Biochemist: The target is a flavodoxin-like fold domain-containing protein from Clostridia.

Target sequence: MKILVVDCCIRGDESRTRKLYERFLETVNEEWTVEILDLNKADLRPLNNADINERDMLVKKGETNHPMFRYANAFKEADKIIIAAPYWDLSFPSLLKVYLEHISVTGVTFGYEGTEAVGYCKAESLLYLSTCGGYIGESHMGADYVKAVAAMLGIDTFKAFTVEGLDIDPSKAEDILKTGMERMIKETL

Starting minibinder: LVEEIKREGFSQEQYEDTKRQAREIEKRGEENSPYPIPGQKKMNIKETHRLIELKHAILLMERLAAQ

The two are predicted to dock like this:
């Protein structure tokens, strides 16, 4: 069984969202393979027209093991997925959107039966972890977007968890994060 | 490891050794990936827990050195 962690923690080791998913991984006791993809170190950029034309041609030829599809194939083959991204500007950092564009490939990670989209990813669950300096009001638009992508890709179970209020009083941030980690473990195990 | 550092304080030798151990786990994880995916590392759960422990120790030592 394989866990894929998509790490969109822009601040690296200073990221509180990274500390959150690391705490989650500390609770995993099954003999799982853990694959961590640090998006800060990935060779991803927004797809341009030439990239799209090449992608479409390769899919048409059935050459879906081409290196262009390595991120999509890794996502498709994971048994559980964790996406970790801070809450930025009502959503997530743009680097995650770039990643999602690279893995959302018709004929590889999803397709169509008639007019109905059908997901090909085998992951049984996707856990979306984030941290927020303030408080999220009525909805986390980033989490809502990722939930919709998961559904399109055939992932039946989606859960989002966020630790909020981390920048309201800096002297309390460590305690808030620690308490949030404990709550995360209770709610996601 | 973290508790030992809390008790005994910062040591440059331990800091460099801890960073070396962390880099070794990361390097093996990168070599274990199914073919070159920049930024990806593949580990078993024991390696994952050890890497997390080493990273916590590194951060603690960096805080102590900055005091």
């Amino acid at each position: 069984m394989k866990i894929l962690v998509v790490d969109c923690c822009i601040r690296g080791d200073e990221s509180r969202t990274r500390k959150l998913y690391e705490r989650f991984l500390e609770t995993v006791n099954e003999e799982w393979t853990v694959e961590i993809l640090d998006l800060n170190k990935a060779d991803l950029r927004p797809l341009n027209n030439a990239d799209i034309n090449e992608r479409d041609m390769l899919v048409k030829k059935g050459e879906t093991n081409h290196p262009m599809f390595r991120y999509a194939n890794a996502f498709k083959e994971a048994d559980k997925i964790i996406i970790a991204a801070p809450y930025w500007d009502l959503s997530f950092p743009s680097l995650l959107k770039v990643y999602l564009e690279h893995i959302s490939v018709t004929g590889v990670t999803f397709g169509y039966e008639g007019t109905e989209a059908v997901g090909y990813c085998k992951a049984e669950s996707l856990l979306y972890l984030s941290t927020c300096g303030g408080y999220i009001g009525e909805s986390h638009m980033g989490a809502d977007y990722v939930k919709a992508v998961a559904a399109m890709l055939g992932i039946d179970t989606f859960k989002a968890f966020t630790v909020e209020g981390l920048d309201i009083d800096p002297s309390k941030a460590e305690d808030i994060l620690k308490t949030g980690m404990e709550r995360m473990i209770k709610e996601t195990l | 490891l973290v508790e030992e550092i809390k008790r005994e304080g910062f040591s440059q030798e331990q800091y460099e050794d801890t960073k070396r151990q962390a880099r070794e786990i990361e390097k093996r994880g990168e070599e274990n990936s199914p073919y070159p995916i920049p930024g990806q590392k593949k580990m078993n759960i024991k390696e994952t827990h050890r890497l997390i422990e080493l990273k916590h120790a590194i951060l603690l030592m960096e805080r102590l050195a900055a005091q």

Structural biologist: Every effect here rests on how a model rates the interface it predicts, so structures and outcomes alike are computed, not measured.

Biochemist: The first trial is M43V in the binder. What happens?

Structural biologist: Predicted affinity decreases sharply. M43 lies in the binder's strand, pairing its backbone with target V34 and resting its side chain against target I36. With valine, the model cannot place the binder confidently. The shorter, branched side chain may fail to reach I36, though there is no reliable structure to check.

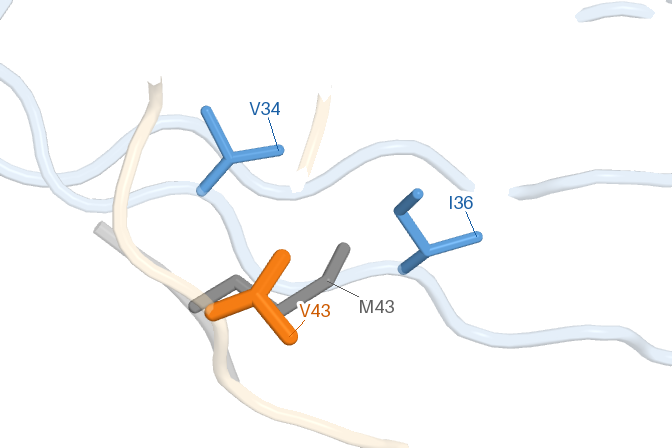
M43V beside target V34 and I36, with the old side chain gray, the new one orange and target residues blue. These views use one predicted model apiece and draw its polar contacts as dashes; the description keeps to bonds found in a majority of the models.

Biochemist: And I37M, in the loop before that strand?

Structural biologist: Predicted affinity is essentially unchanged. Isoleucine lies against target R70 and Y71; methionine keeps both and also reaches A74, while binder Q40 loses touch with target L37. Either hydrophobic side chain seems to serve, and the starting design remains the parent.

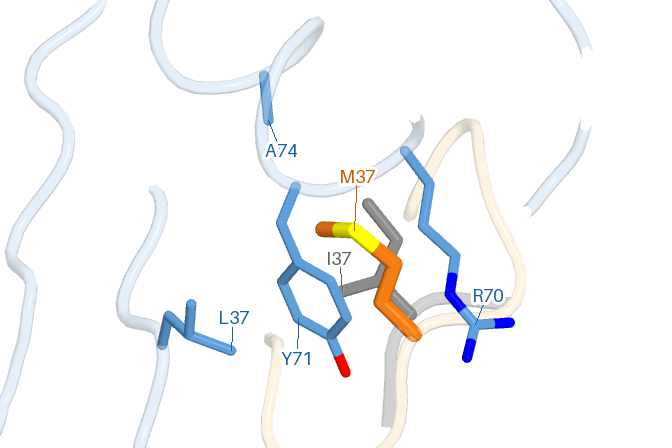
I37M with target L37, R70, Y71 and A74.

Biochemist: What about its neighbor, with P38L?

Structural biologist: That leaves predicted affinity about level. The proline touches target A42, D43 and R70, whereas leucine meets only D43. This suggests that neither the rigid ring nor its extra contacts are essential.

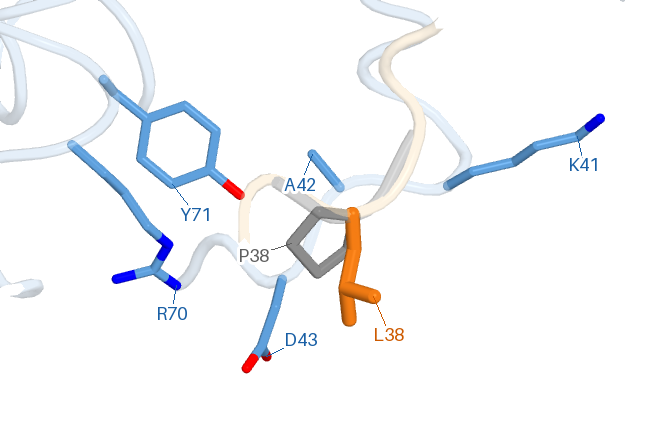
P38L with target K41, A42, D43, R70 and Y71.

Biochemist: How does I52L do, in the binder's third helix?

Structural biologist: There is no real change in predicted affinity. I52 sits against E22, L25 and E26 on a target helix, and leucine keeps only the two glutamates. Elsewhere, binder H56 gains a hydrogen bond to target E26 and binder M43 slips off target I36, so gains and losses may cancel.

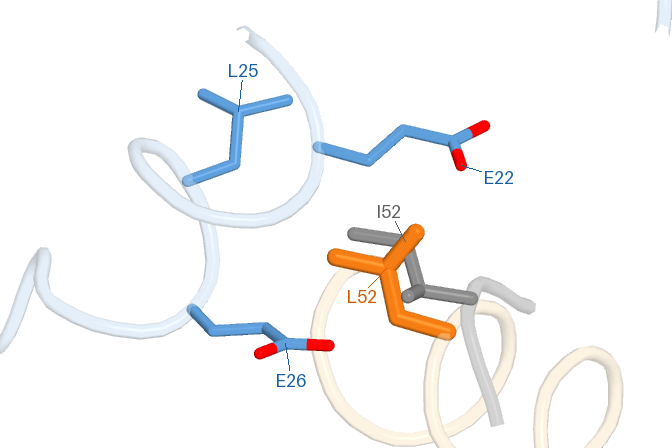
I52L with target E22, L25 and E26.

Biochemist: What does G39Y do in the loop?

Structural biologist: It brings a large decrease in predicted affinity. G39 makes a backbone-to-backbone hydrogen bond with target D38, which disappears as tyrosine settles against target K41. Binder Y35 picks up target N73 and A74, but binder P38 leaves target A42 and binder K55 loses its salt bridge to target D13. I infer that the bulky ring disrupts the loop's close approach.

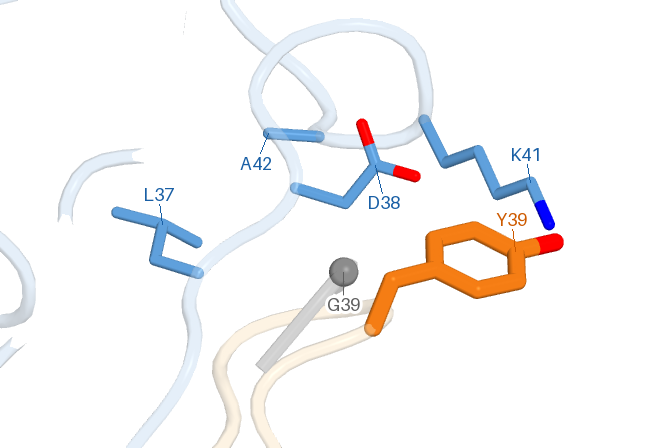
G39Y with target L37, D38, K41 and A42.

Biochemist: And R63Q, near the binder's C-terminus?

Structural biologist: Predicted affinity stays about the same. R63 sits near target K19, positive beside positive, while glutamine makes no lasting contact. Removing a like-charge pairing can help, but this one is probably too peripheral to matter.

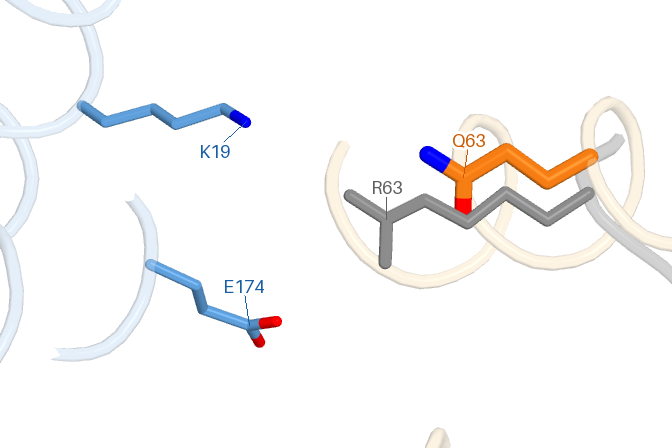
R63Q with target K19 and E174.

Biochemist: What comes of T48R, in the same helix?

Structural biologist: Predicted affinity decreases steeply. The small threonine nestles against target L25 and V34, and with arginine no trustworthy binding arrangement emerges. A long, charged side chain presumably cannot fit against that hydrophobic patch.

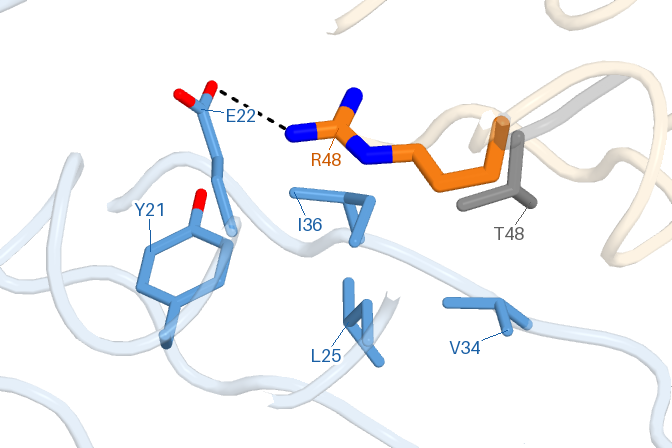
T48R with target Y21, E22, L25, V34 and I36.

Biochemist: Back on the binder's strand, what about K41L?

Structural biologist: Predicted affinity increases, and this becomes the parent. Both residues hydrogen-bond to target I36 through the backbone, and leucine actually gives up the lysine's packing against it. The contacts therefore don't explain the gain.

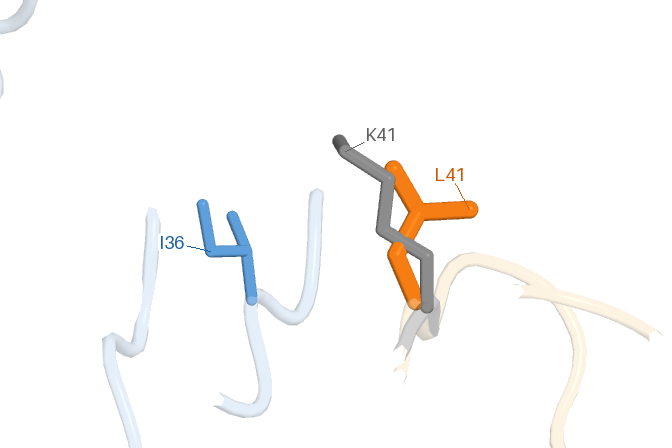
K41L with target I36.

Biochemist: And Q40L, next door?

Structural biologist: The swap increases predicted affinity, so it joins K41L in the parent. Glutamine hydrogen-bonds to target E35 and lies against both E35 and L37. Leucine loses the bond but keeps the packing. A nonpolar side chain probably suits L37 and the carbon stem of E35 better, while an exposed hydrogen bond competes with water and may be worth little.

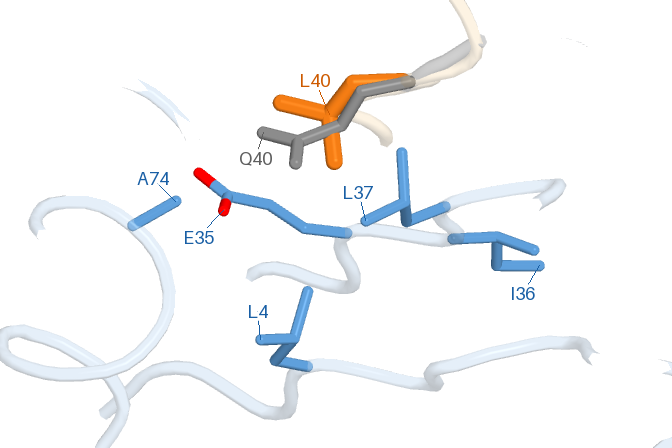
Q40L with target L4, E35, I36, L37 and A74.

Biochemist: How does I52R compare with that parent?

Structural biologist: Predicted affinity decreases. Arginine still touches target E22 and E26 and forms a salt bridge with E26, but lets go of L25. Leucine lost L25 harmlessly, so the wider changes may matter more: binder T48 also leaves L25, binder H49 loses its hydrogen bond to the backbone of target V28, and binder K55 parts from target D13. The helix seems to sit less well.

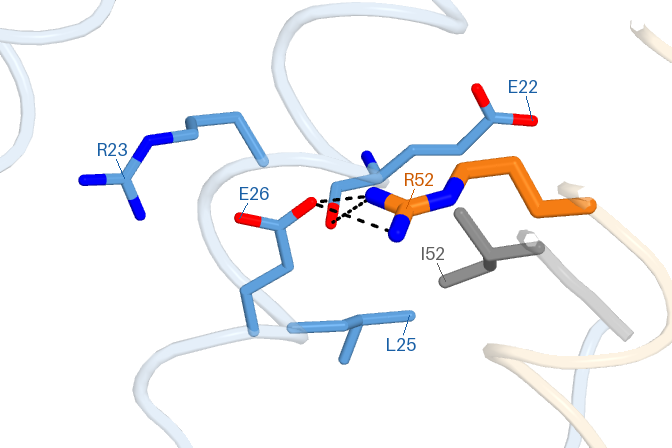
I52R with target E22, R23, L25 and E26.

Biochemist: Further along that helix, what does L59F give?

Structural biologist: Little change in predicted affinity. Leucine touches target D13, and phenylalanine extends to E14 as well. These acidic residues likely offer a larger hydrophobic group little reward.

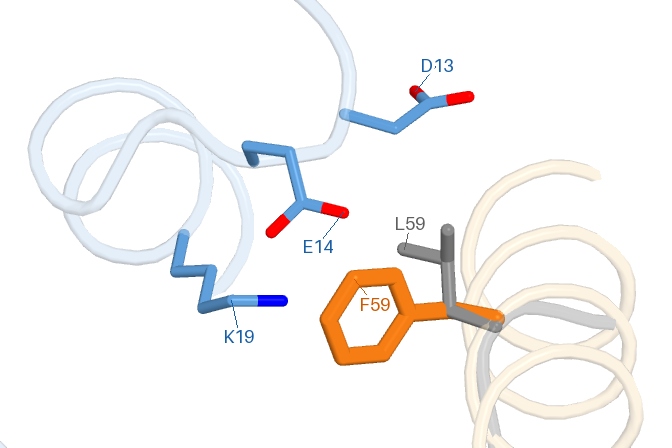
L59F with target D13, E14 and K19.

Biochemist: What about N44Q, at the end of the binder's strand?

Structural biologist: Predicted affinity holds steady. Asparagine only grazes target W32, while the longer glutamine hydrogen-bonds to target T33. Binder I45 gains contact with target V34 and binder H49 loses contact with target E26, with no net benefit.

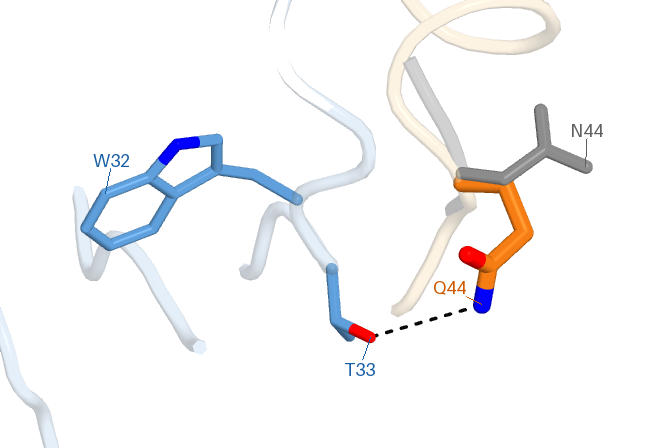
N44Q with target W32 and T33.

Biochemist: Returning to the loop, how does G39S fare?

Structural biologist: Predicted affinity hardly moves. In place of glycine's backbone pairing, serine makes its own hydrogen bond to the backbone of target D38, and it touches target K41. Binder P38 and K55 lose the same contacts as with tyrosine, so those losses alone cannot explain that drop. Being small and still bonded to D38 may be what counts.

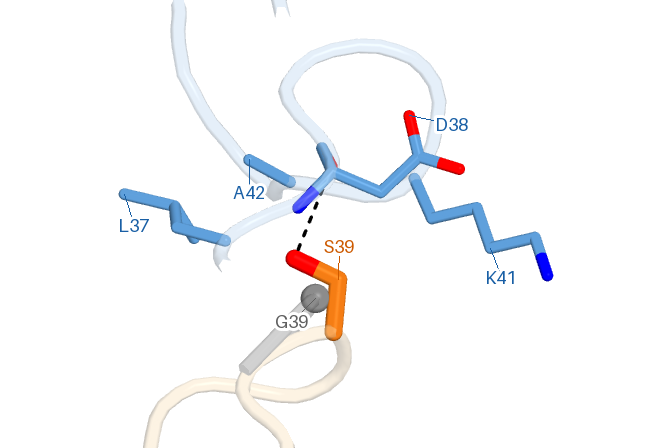
G39S with target L37, D38, K41 and A42.

Biochemist: And P36G, earlier in the loop?

Structural biologist: Predicted affinity increases, and the swap is carried forward. In the parent, proline only brushes target R70, whereas glycine's backbone hydrogen-bonds to it. Binder Y35 gains a hydrogen bond to target K2 and contact with N73, although binder P38 loses target A42 and a backbone bond to Y71. Glycine's flexibility plausibly lets the loop settle into a better position.

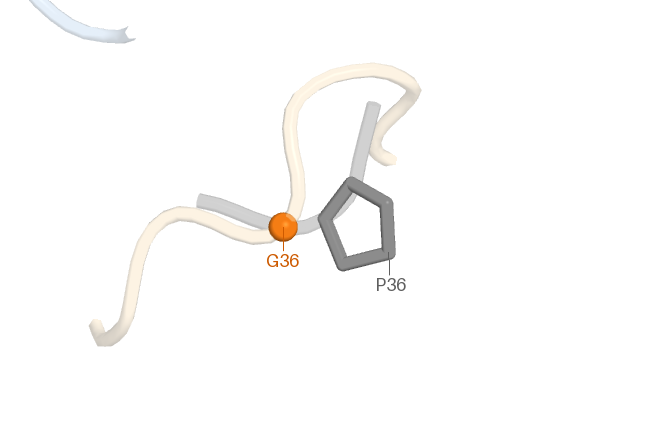
P36G, with no target residue near enough to be drawn.

Biochemist: With that glycine in place, what does I37Q do?

Structural biologist: It decreases predicted affinity. Glutamine touches target R70 and Y71 just as isoleucine does, but binder Y35 loses its bond to target K2. Since methionine was tolerated, I suspect the aromatic ring of Y71 and the stem of R70 prefer a nonpolar partner to an amide.

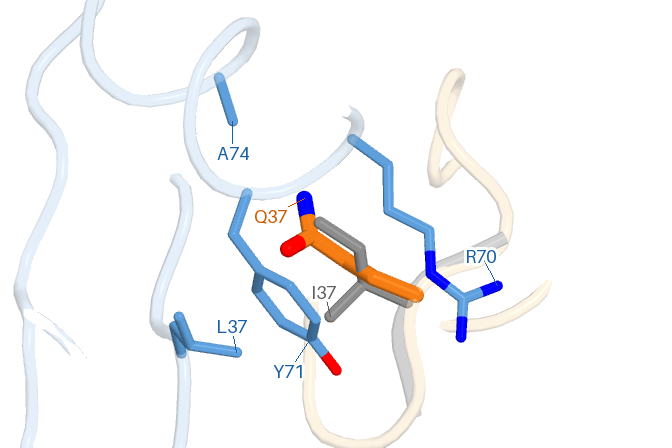
I37Q with target L37, R70, Y71 and A74.

Biochemist: What happens with G39D?

Structural biologist: There is a decrease in predicted affinity. Aspartate touches target K41 without forming a salt bridge, the hydrogen bond to target D38 is gone, and binder P38 comes away from target D43. Like tyrosine, and unlike serine, it leaves this position with no bond to D38. Its negative charge may also sit poorly near that aspartate.

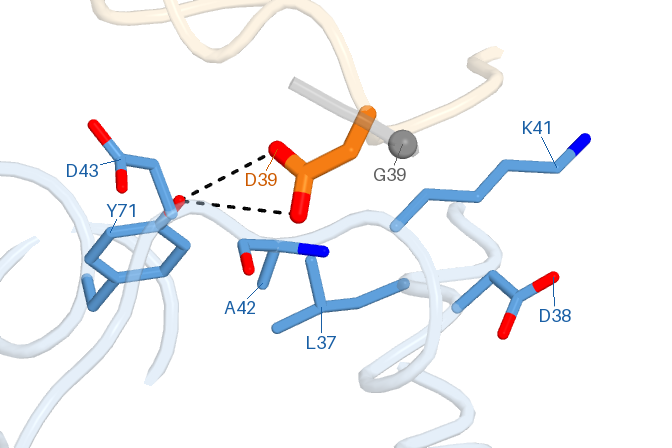
G39D with target L37, D38, K41, A42, D43 and Y71.

Biochemist: And the charge reversal K42E, in the binder's strand?

Structural biologist: Predicted affinity is much as before. Both side chains lie against target T33 and E35, although glutamate puts like charges close together at E35. The site is probably exposed enough for water to screen them.

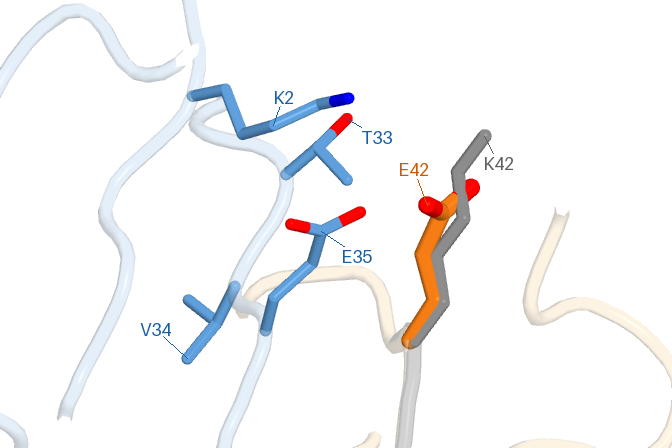
K42E with target K2, T33, V34 and E35.

Biochemist: What about L41K, which restores the binder's original lysine?

Structural biologist: It makes no clear difference to predicted affinity, and the parent keeps leucine. Both residues make the backbone bond to target I36. Leucine's earlier advantage doesn't show with Q40L and P36G present, so it may depend on context.

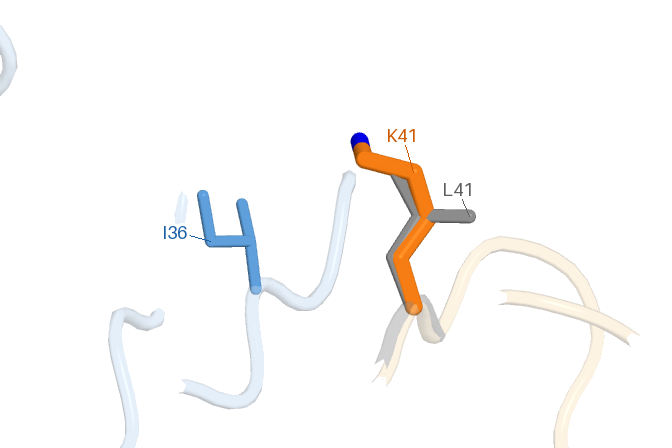
L41K with target I36.

Biochemist: Which design comes out best overall?

Structural biologist: The one carrying P36G/Q40L/K41L. Its predicted affinity is far above that of the start, and its interface is modelled with confidence.

Final sequence: LVEEIKREGFSQEQYEDTKRQAREIEKRGEENSPYGIPGLLKMNIKETHRLIELKHAILLMERLAAQ

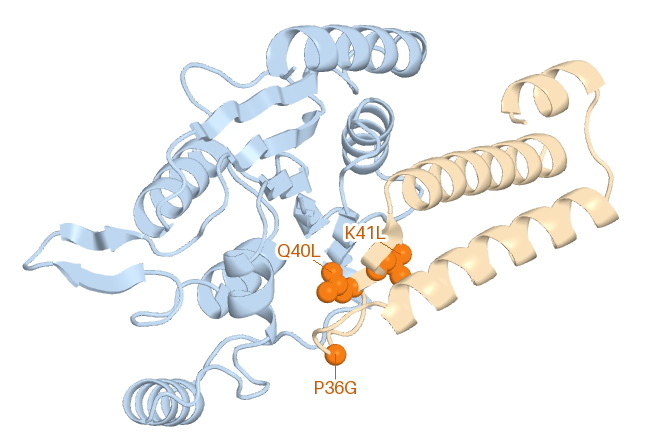
The whole final complex, with the target pale blue, the binder pale orange and the side chains changed from the start as orange spheres.

Biochemist: So what does this target want from a binder?

Structural biologist: The predictions favor a binder that pairs its backbone along the target's strand and flanking loops: binder G39 with target D38, L41 with I36, M43 with V34 and I45 with W32. Along that stretch, they favor leucine at binder position 40, against target L37, and methionine over valine at 43.

In the binder's loop, they favor glycine at 36, a hydrophobic residue at 37 against target R70 and Y71, and glycine or serine at 39, with Y35 reaching target K2, N73, A74 and E77. In its helix, they favor the small threonine at 48 against target L25 and V34, and isoleucine or leucine at 52. Binder positions 38, 42, 44, 59 and 63 tolerate the swaps tried, and 41 accepts lysine once the other changes are in.

The swaps to avoid, by these predictions, are arginine at 48 or 52, tyrosine or aspartate at 39, glutamine at 37 and valine at 43. An added salt bridge or hydrogen bond does not by itself raise predicted affinity; preserving the backbone pairing and a snug nonpolar fit appears to matter more.